Scientist: What is the target?

Colleague: An isoprenyl transferase from Candidatus Saccharibacteria, or possibly one domain of it. The site combines helices and loops with a little strand.

Scientist: Here is the target sequence: MSEKILPVHVGFIVDGNRRWAKAQGLSAQEGHSAGYEKLREIIIDTIDRGVPYVSAYIFSTENWHRSGPEIKHLMDLVVQMLTRDLHIFVEHGIRLRVAGTRVRLSRRVKKAIDEAEAATKDLTHGTAILSFNYGGHQEIIDAVNTLRKTLSAHKKVTAQIFEQFLYTPDVPPCDLIVRTSGEQRLSNFMLWRSAYSELIFVKKSWPDMTKRDITAILNEYAKRSRRFGG

And the starting design, an 85-residue minibinder: GYYNFDEAQSRYFARKLKQYLADPDNDVPDKARKLIKKVIKALEDGASSKDINKEIDKLKKYTKKHEDNPSNKLIYTILERYFGR

Predicted structure:
Amino acid sequence: MSEKILPVHVGFIVDGNRRWAKAQGLSAQEGHSAGYEKLREIIIDTIDRGVPYVSAYIFSTENWHRSGPEIKHLMDLVVQMLTRDLHIFVEHGIRLRVAGTRVRLSRRVKKAIDEAEAATKDLTHGTAILSFNYGGHQEIIDAVNTLRKTLSAHKKVTAQIFEQFLYTPDVPPCDLIVRTSGEQRLSNFMLWRSAYSELIFVKKSWPDMTKRDITAILNEYAKRSRRFGG
Amino acid sequence: GYYNFDEAQSRYFARKLKQYLADPDNDVPDKARKLIKKVIKALEDGASSKDINKEIDKLKKYTKKHEDNPSNKLIYTILERYFGR
């Protein structure tokens, strides 16, 4: 088998937890718990296959309209990932990063983020970026506001300078975005970083994803890359 | 700070620094340009993370010390956003 061309950075739009739960007679919270367990599995599997950067869209700036209990459960799950389950990522050598605004986050959530990023910053097997309290519009607006405080009023803004003010400027551009649960749109995910991404849409809800599905997705990426001079 | 460089990140950061130097509108001072070139060389030669961080620290120290020049202030800010805590 010829050497496979792998993406450097894969982004997952992890969709379908609520629909999956409803089909099972389960609560939205139970769906999100199942989705979290799948996320941990797929992040590790994808990085172990040789993809050095994996992003996951886990909570958008638009999700604040959900019920209070659902939001609380989602906050509890991210804290669990960054505290109780942190050792799992450390054991696999995975650096954790959190991309998003900190506005509206509790002190507890912000502390968990800061401590997990600090504890994993030297790990080099791969990097997982959690797009949490993330919105592509908000990322661009935040970059503009930071840039305006830094750059003189007369200096021309270029794409190259602007990119330095995005949330994780050291992370390479996204090569591949995968969305589950059948919708074929970005939903405000990585608007700048995805400009040249391949887009793969799968019908399965996120909790139903398997390692075999990841194999099929990466094979499709490799096939596309060979056609366009990869 | 200490930053661990993987191969993909080293290639990406080297490319970004080269693009920065190639744009004359960035108005990079001669001393900062020389220091950036040393960082690029370390990244491209596959130097250890320790050696790459030494070159980055030299660049950070110089640009911070001379931040009254807006170009140095911008370079320092960019480096802090890449490698800051």

How are substitutions judged?

Colleague: Each trial is compared with the parent, the best design so far. All structures and binding verdicts are computed predictions, not measurements.

Scientist: The first trial makes Leu74Tyr and Arg81Thr in the binder's fourth helix. What happens?

Colleague: The pair is computed to be unfavorable. In the parent, Leu74 packs against target Leu151 and Phe165, while Arg81 hydrogen-bonds to the backbone of target Gln164, Phe165 and Leu166. Threonine is probably too short for that, but the variant cannot be docked reliably, and either substitution could be responsible.

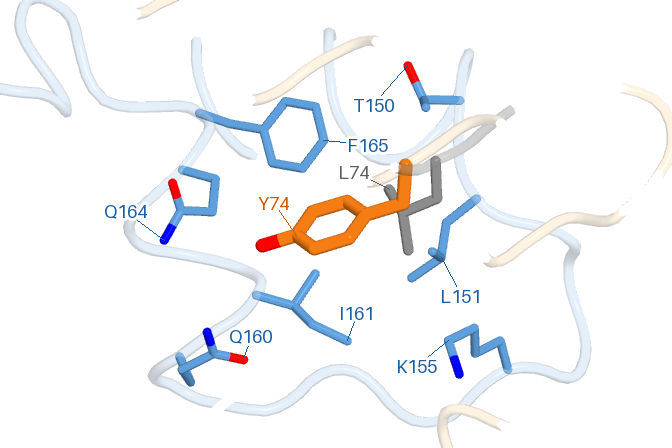
Leu74Tyr, overlaid on the parent's pose near target Leu151 and Phe165, with the old side chain gray, the new one orange and target residues blue. Each close-up shows one of several predicted models, with close polar atoms joined by dashes; a bond that most other predictions lack is treated as absent in the text.

Scientist: And Ile78Gln, in the same helix?

Colleague: It is inferior by the score. Ile78 rests against target Gln164, and with glutamine no dependable pose emerges. This position seems to prefer a nonpolar side chain.

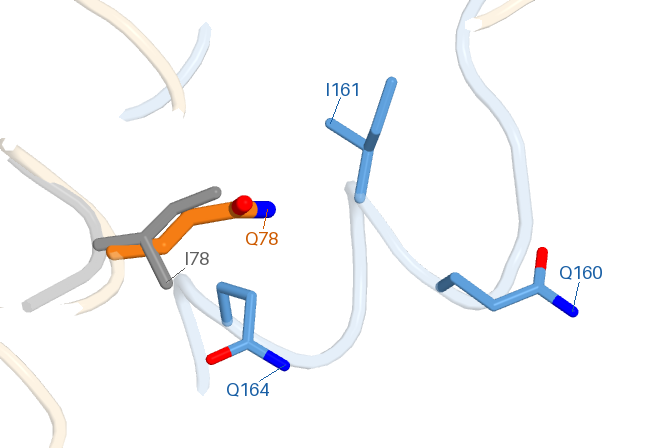
Ile78Gln beside target Gln160, Ile161 and Gln164.

Scientist: What about Tyr3Met with Asp6Ser, in the opening loop?

Colleague: They are computed to be about neutral, so the parent stays. Tyr3 hydrogen-bonds to target Arg95 and Asp170, whereas methionine only grazes the target. Serine trades Asp6's hydrogen bond to target Tyr53 for packing on Thr124. New contacts elsewhere may compensate.

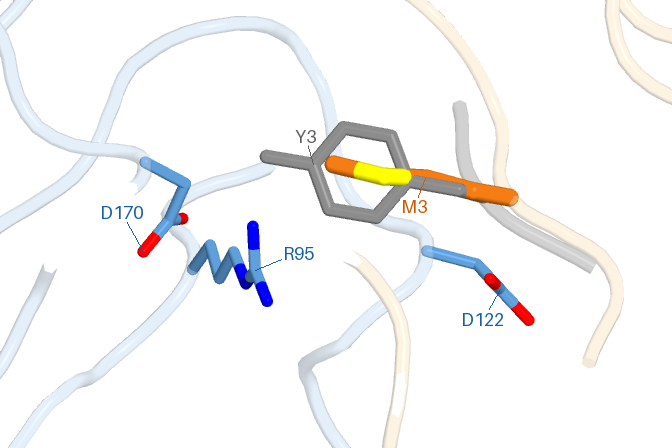
Tyr3Met with target Arg95, Asp122 and Asp170.

Scientist: And Asp6Asn alone?

Colleague: It is level with the parent by the score. Asparagine drops the charge and the bond to target Tyr53, which suggests that bond matters little.

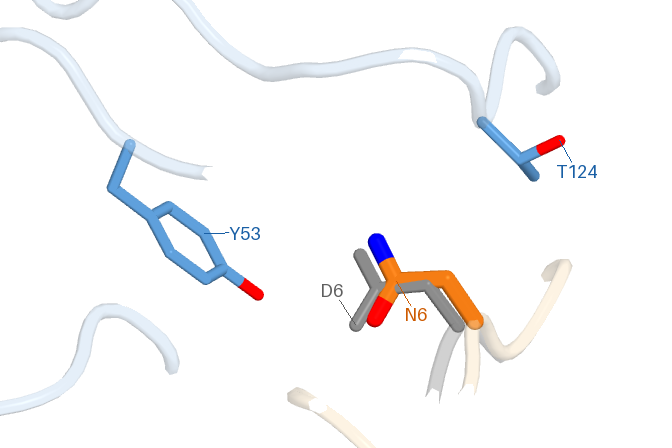
Asp6Asn near target Tyr53 and Thr124.

Scientist: How do Lys16Arg, in the first helix, and Arg81Glu fare?

Colleague: Together they are computed to be unfavorable. The parent has Lys16's salt bridge to target Glu163 and Arg81's backbone bonds, but the variant's placement is uncertain. Glutamate cannot donate hydrogen bonds to backbone carbonyls, making it the likelier cause, though that isn't isolated.

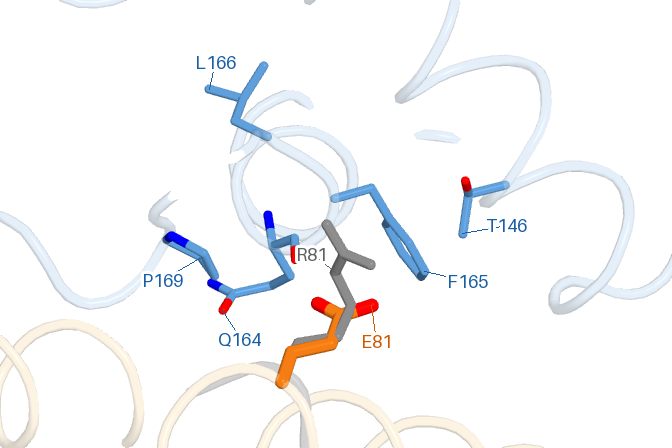
Arg81Glu, overlaid on the parent's pose by target Gln164, Phe165 and Leu166.

Scientist: What does Gln9Arg do in the first helix?

Colleague: By the score, it is inferior. Gln9 hydrogen-bonds to the backbone of target Asp170, and arginine leaves no trustworthy pose. A long, positive side chain may sit badly near target Arg95.

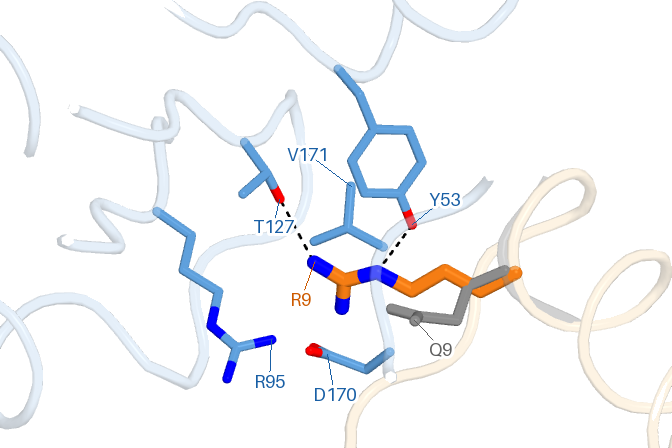
Gln9Arg with target Tyr53, Arg95 and Asp170.

Scientist: And Tyr82Arg, in the fourth helix?

Colleague: That is computed to be favorable and becomes the parent. Like tyrosine, arginine hydrogen-bonds to target Gln164 and packs on Pro169 and Asp170, and it adds a bond to Pro169's backbone. That bond may help, or the rigid ring may simply suit this spot less well.

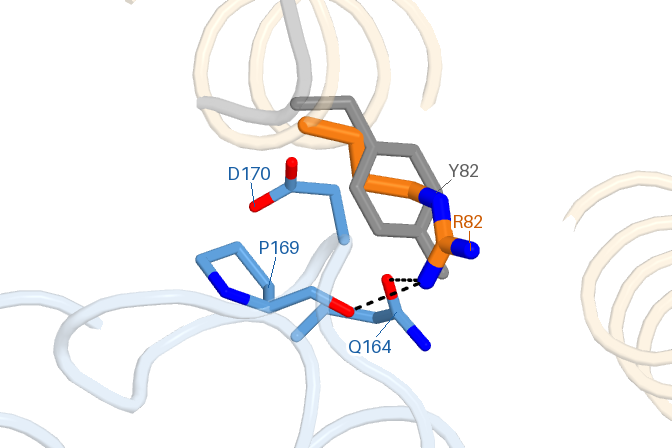
Tyr82Arg against target Gln164, Pro169 and Asp170.

Scientist: Next come Lys16Phe and, in the second helix, Leu43Gln.

Colleague: This variant is superior by the score, and both substitutions carry forward. Position 16 gives up its salt bridge to target Glu163 and lays a ring against Gln160, Ile161 and Gln164. Covering that surface plausibly outweighs an exposed charge pair. Position 43 makes no lasting target contact either way, but its share cannot be separated.

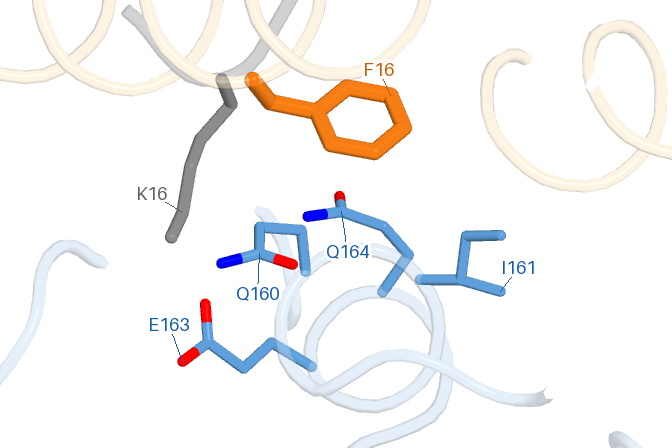
Lys16Phe with target Gln160, Ile161, Glu163 and Gln164.

Scientist: What about Ile75Met, in the fourth helix?

Colleague: It is computed to be favorable, giving a new parent. Neither side chain consistently touches the target, and a little contact is lost elsewhere, so the contacts don't explain the gain.

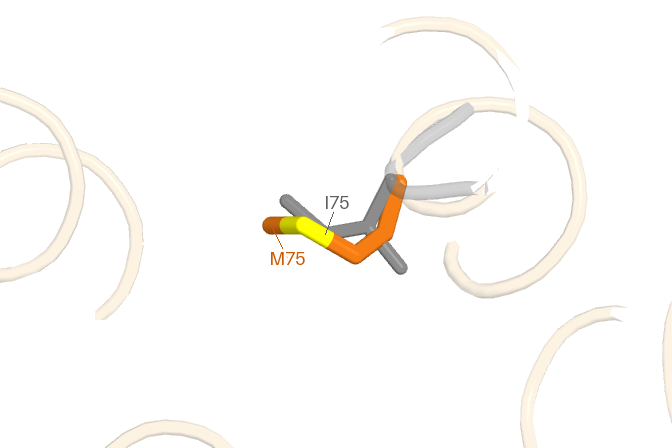
Ile75Met, with no target residue close enough to draw.

Scientist: And Asp30Lys, in the second helix?

Colleague: The score is essentially unchanged, and the parent stands. Neither residue engages the target, which may be why reversing the charge matters so little.

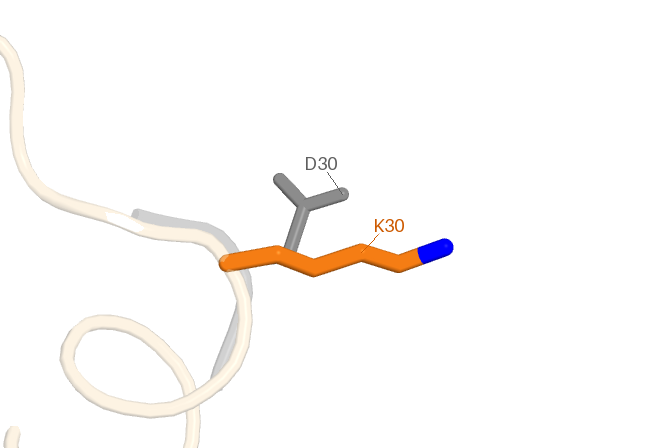
Asp30Lys, with no target residue within drawing range.

Scientist: How does Gln9His compare?

Colleague: It is inferior by the score. In this parent, Gln9 only brushes target Tyr53, Asp170 and Pro172. Histidine packs on Asp170, while binder Tyr12 loses its contact there, so the ring may crowd its neighbor.

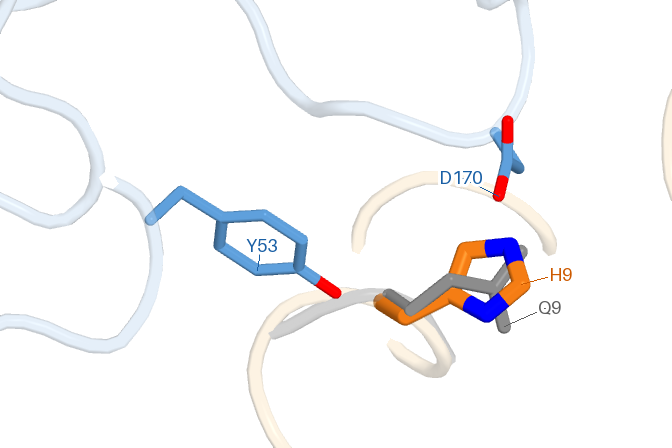
Gln9His near target Tyr53 and Asp170.

Scientist: What comes of Leu74Asp?

Colleague: It is computed to be roughly neutral and isn't kept. Leucine packs on target Leu151, Ile161 and Phe165. Aspartate keeps the Leu151 contact, hydrogen-bonds to Ser152 and forms a salt bridge with Lys155. The polar gains apparently offset the lost hydrophobic packing.

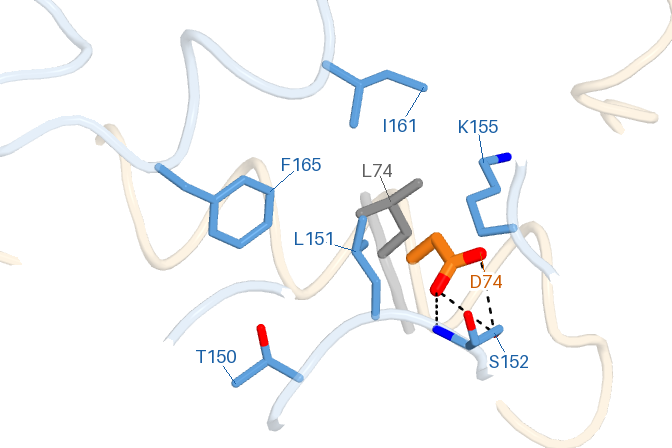
Leu74Asp with target Leu151, Ser152, Lys155 and Phe165.

Scientist: And Gln9Lys?

Colleague: The substitution is computed to be unfavorable. Where glutamine makes only light contact, lysine packs on target Tyr53 but brings its positive charge close to Arg95. Repulsion would fit the arginine result too, while histidine suggests shape also matters.

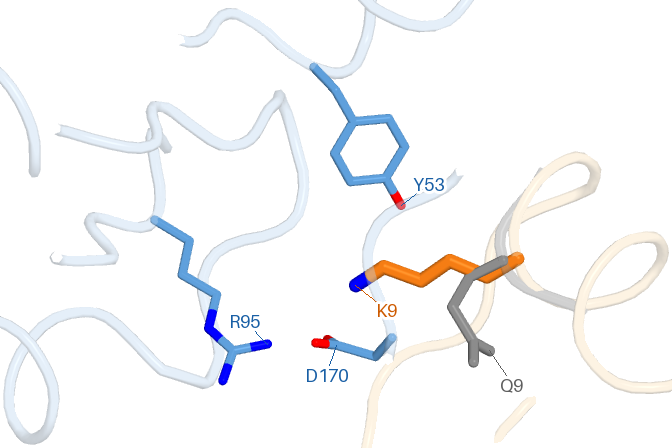
Gln9Lys with target Tyr53, Arg95 and Asp170.

Scientist: What of Tyr12Arg with Phe16Leu, both in the first helix?

Colleague: They are far inferior by the score. Tyr12 lies across target Asp170, Val171, Pro172 and Pro173, and arginine abandons that loop for a salt bridge with Glu163. Leu16 still packs on target Gln160 and Gln164, as phenylalanine does. Aromatic rings pair well with prolines, so losing Tyr12 is the likelier cost, though both positions change.

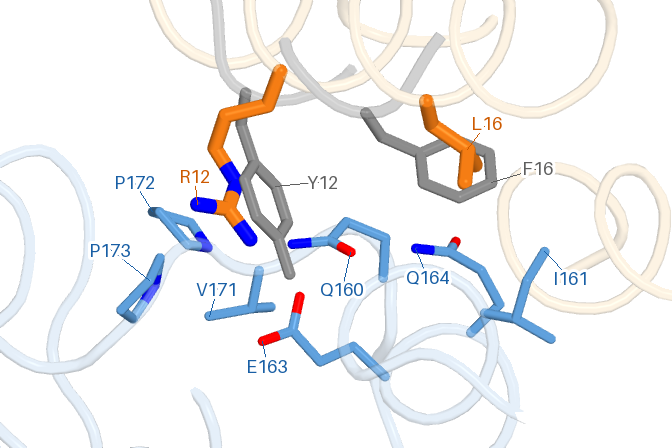
Tyr12Arg and Phe16Leu with target Gln160, Glu163, Gln164, Pro172 and Pro173.

Scientist: And Asn26Gly, in a loop, together with Arg82Ala?

Colleague: The pair is computed to be favorable and becomes the parent. Glycine loses Asn26's hydrogen bond to target Lys155, and alanine loses Arg82's bonds to target Gln164 and Pro169. Binder Ile78 regains packing on target Phe165, but the contacts hardly explain the gain, and neither substitution can take the credit alone. Arg82's bonds do appear dispensable.

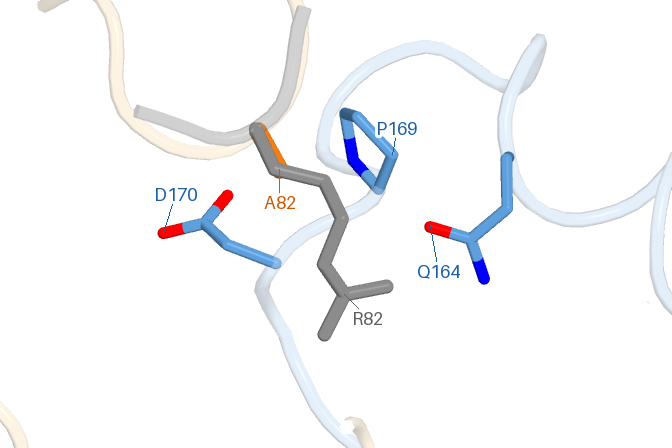
Arg82Ala near target Gln164, Pro169 and Asp170.

Scientist: How does Tyr20Trp fare in the first helix?

Colleague: It is computed to be strongly unfavorable. Tyr20 has no persistent target contact. Tryptophan reaches target Ile161, but binder Tyr3 and Ala8 lose their packing on target Asp170 and Val8, respectively. The larger ring may nudge the binder out of place.

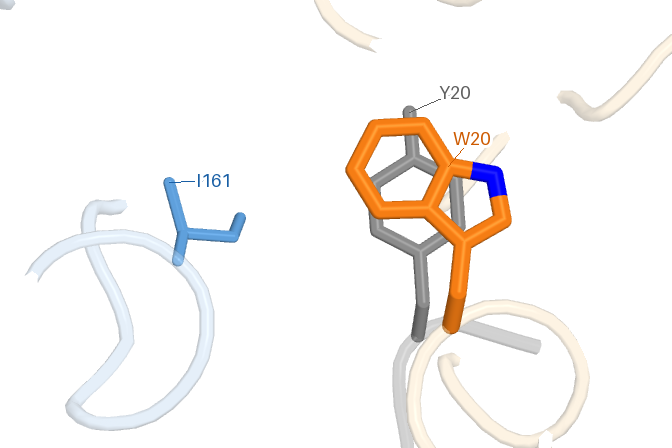
Tyr20Trp beside target Ile161.

Scientist: And Ile78Val?

Colleague: By the score it is about even, so isoleucine stays. Both residues pack on target Gln164 and Phe165. Given the glutamine result, nonpolar character seems to matter more than exact size.

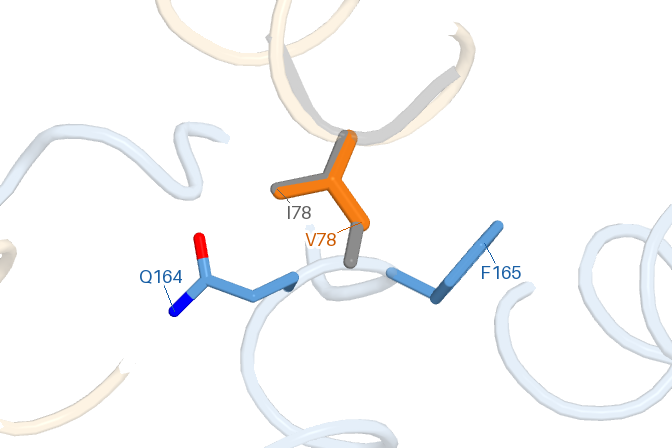
Ile78Val against target Gln164 and Phe165.

Scientist: What about Phe13Leu, in the first helix, with Leu74Tyr?

Colleague: That combination is far inferior by the score. In the parent, Phe13 just skims target Gln164, and Leu74 sits against target Leu151, Ile161 and Phe165. The variant has no reliable pose. Tyrosine may be too bulky at 74, as both trials containing it lose, but it never appears alone, and Phe13 might support the binder's own fold.

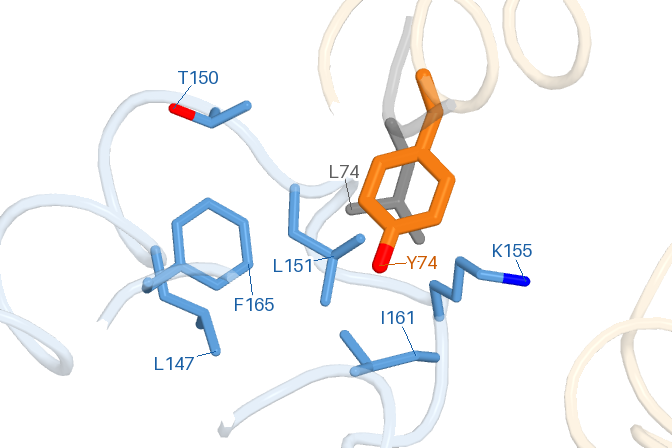
Leu74Tyr among target Leu151, Lys155, Ile161 and Phe165.

Scientist: Which design is best overall?

Colleague: The parent formed by Asn26Gly and Arg82Ala: GYYNFDEAQSRYFARFLKQYLADPDGDVPDKARKLIKKVIKAQEDGASSKDINKEIDKLKKYTKKHEDNPSNKLMYTILERAFGR

Relative to the start, it carries Lys16Phe, Asn26Gly, Leu43Gln, Ile75Met and Tyr82Ala. It is far superior by the score, and its interface is predicted with confidence.

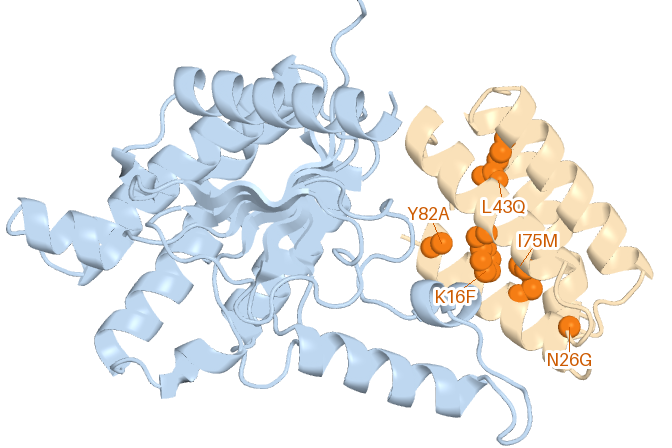
The final complex, with the target pale blue, the binder pale orange and side chains that differ from the start as orange spheres.

Scientist: So what does this target want from a binder?

Colleague: The predictions favor packing by the binder's first and fourth helices. That means aromatic Tyr12 on target Val171, Pro172 and Pro173, Phe16 against target Gln160 and Gln164, and isoleucine or valine at 78 beside target Phe165. Position 74 accepts leucine on the hydrophobic patch or aspartate reaching target Lys155. Arg81 appears worth keeping for its backbone hydrogen bonds, although it only ever changes alongside another residue. Position 82 can be small, and the opening loop tolerates the changes tried.

They favor keeping glutamine at 9 over arginine, lysine or histidine, and avoiding glutamine at 78, tryptophan at 20 and probably tyrosine at 74. An added contact or salt bridge does not by itself improve predicted binding, especially when existing packing is lost.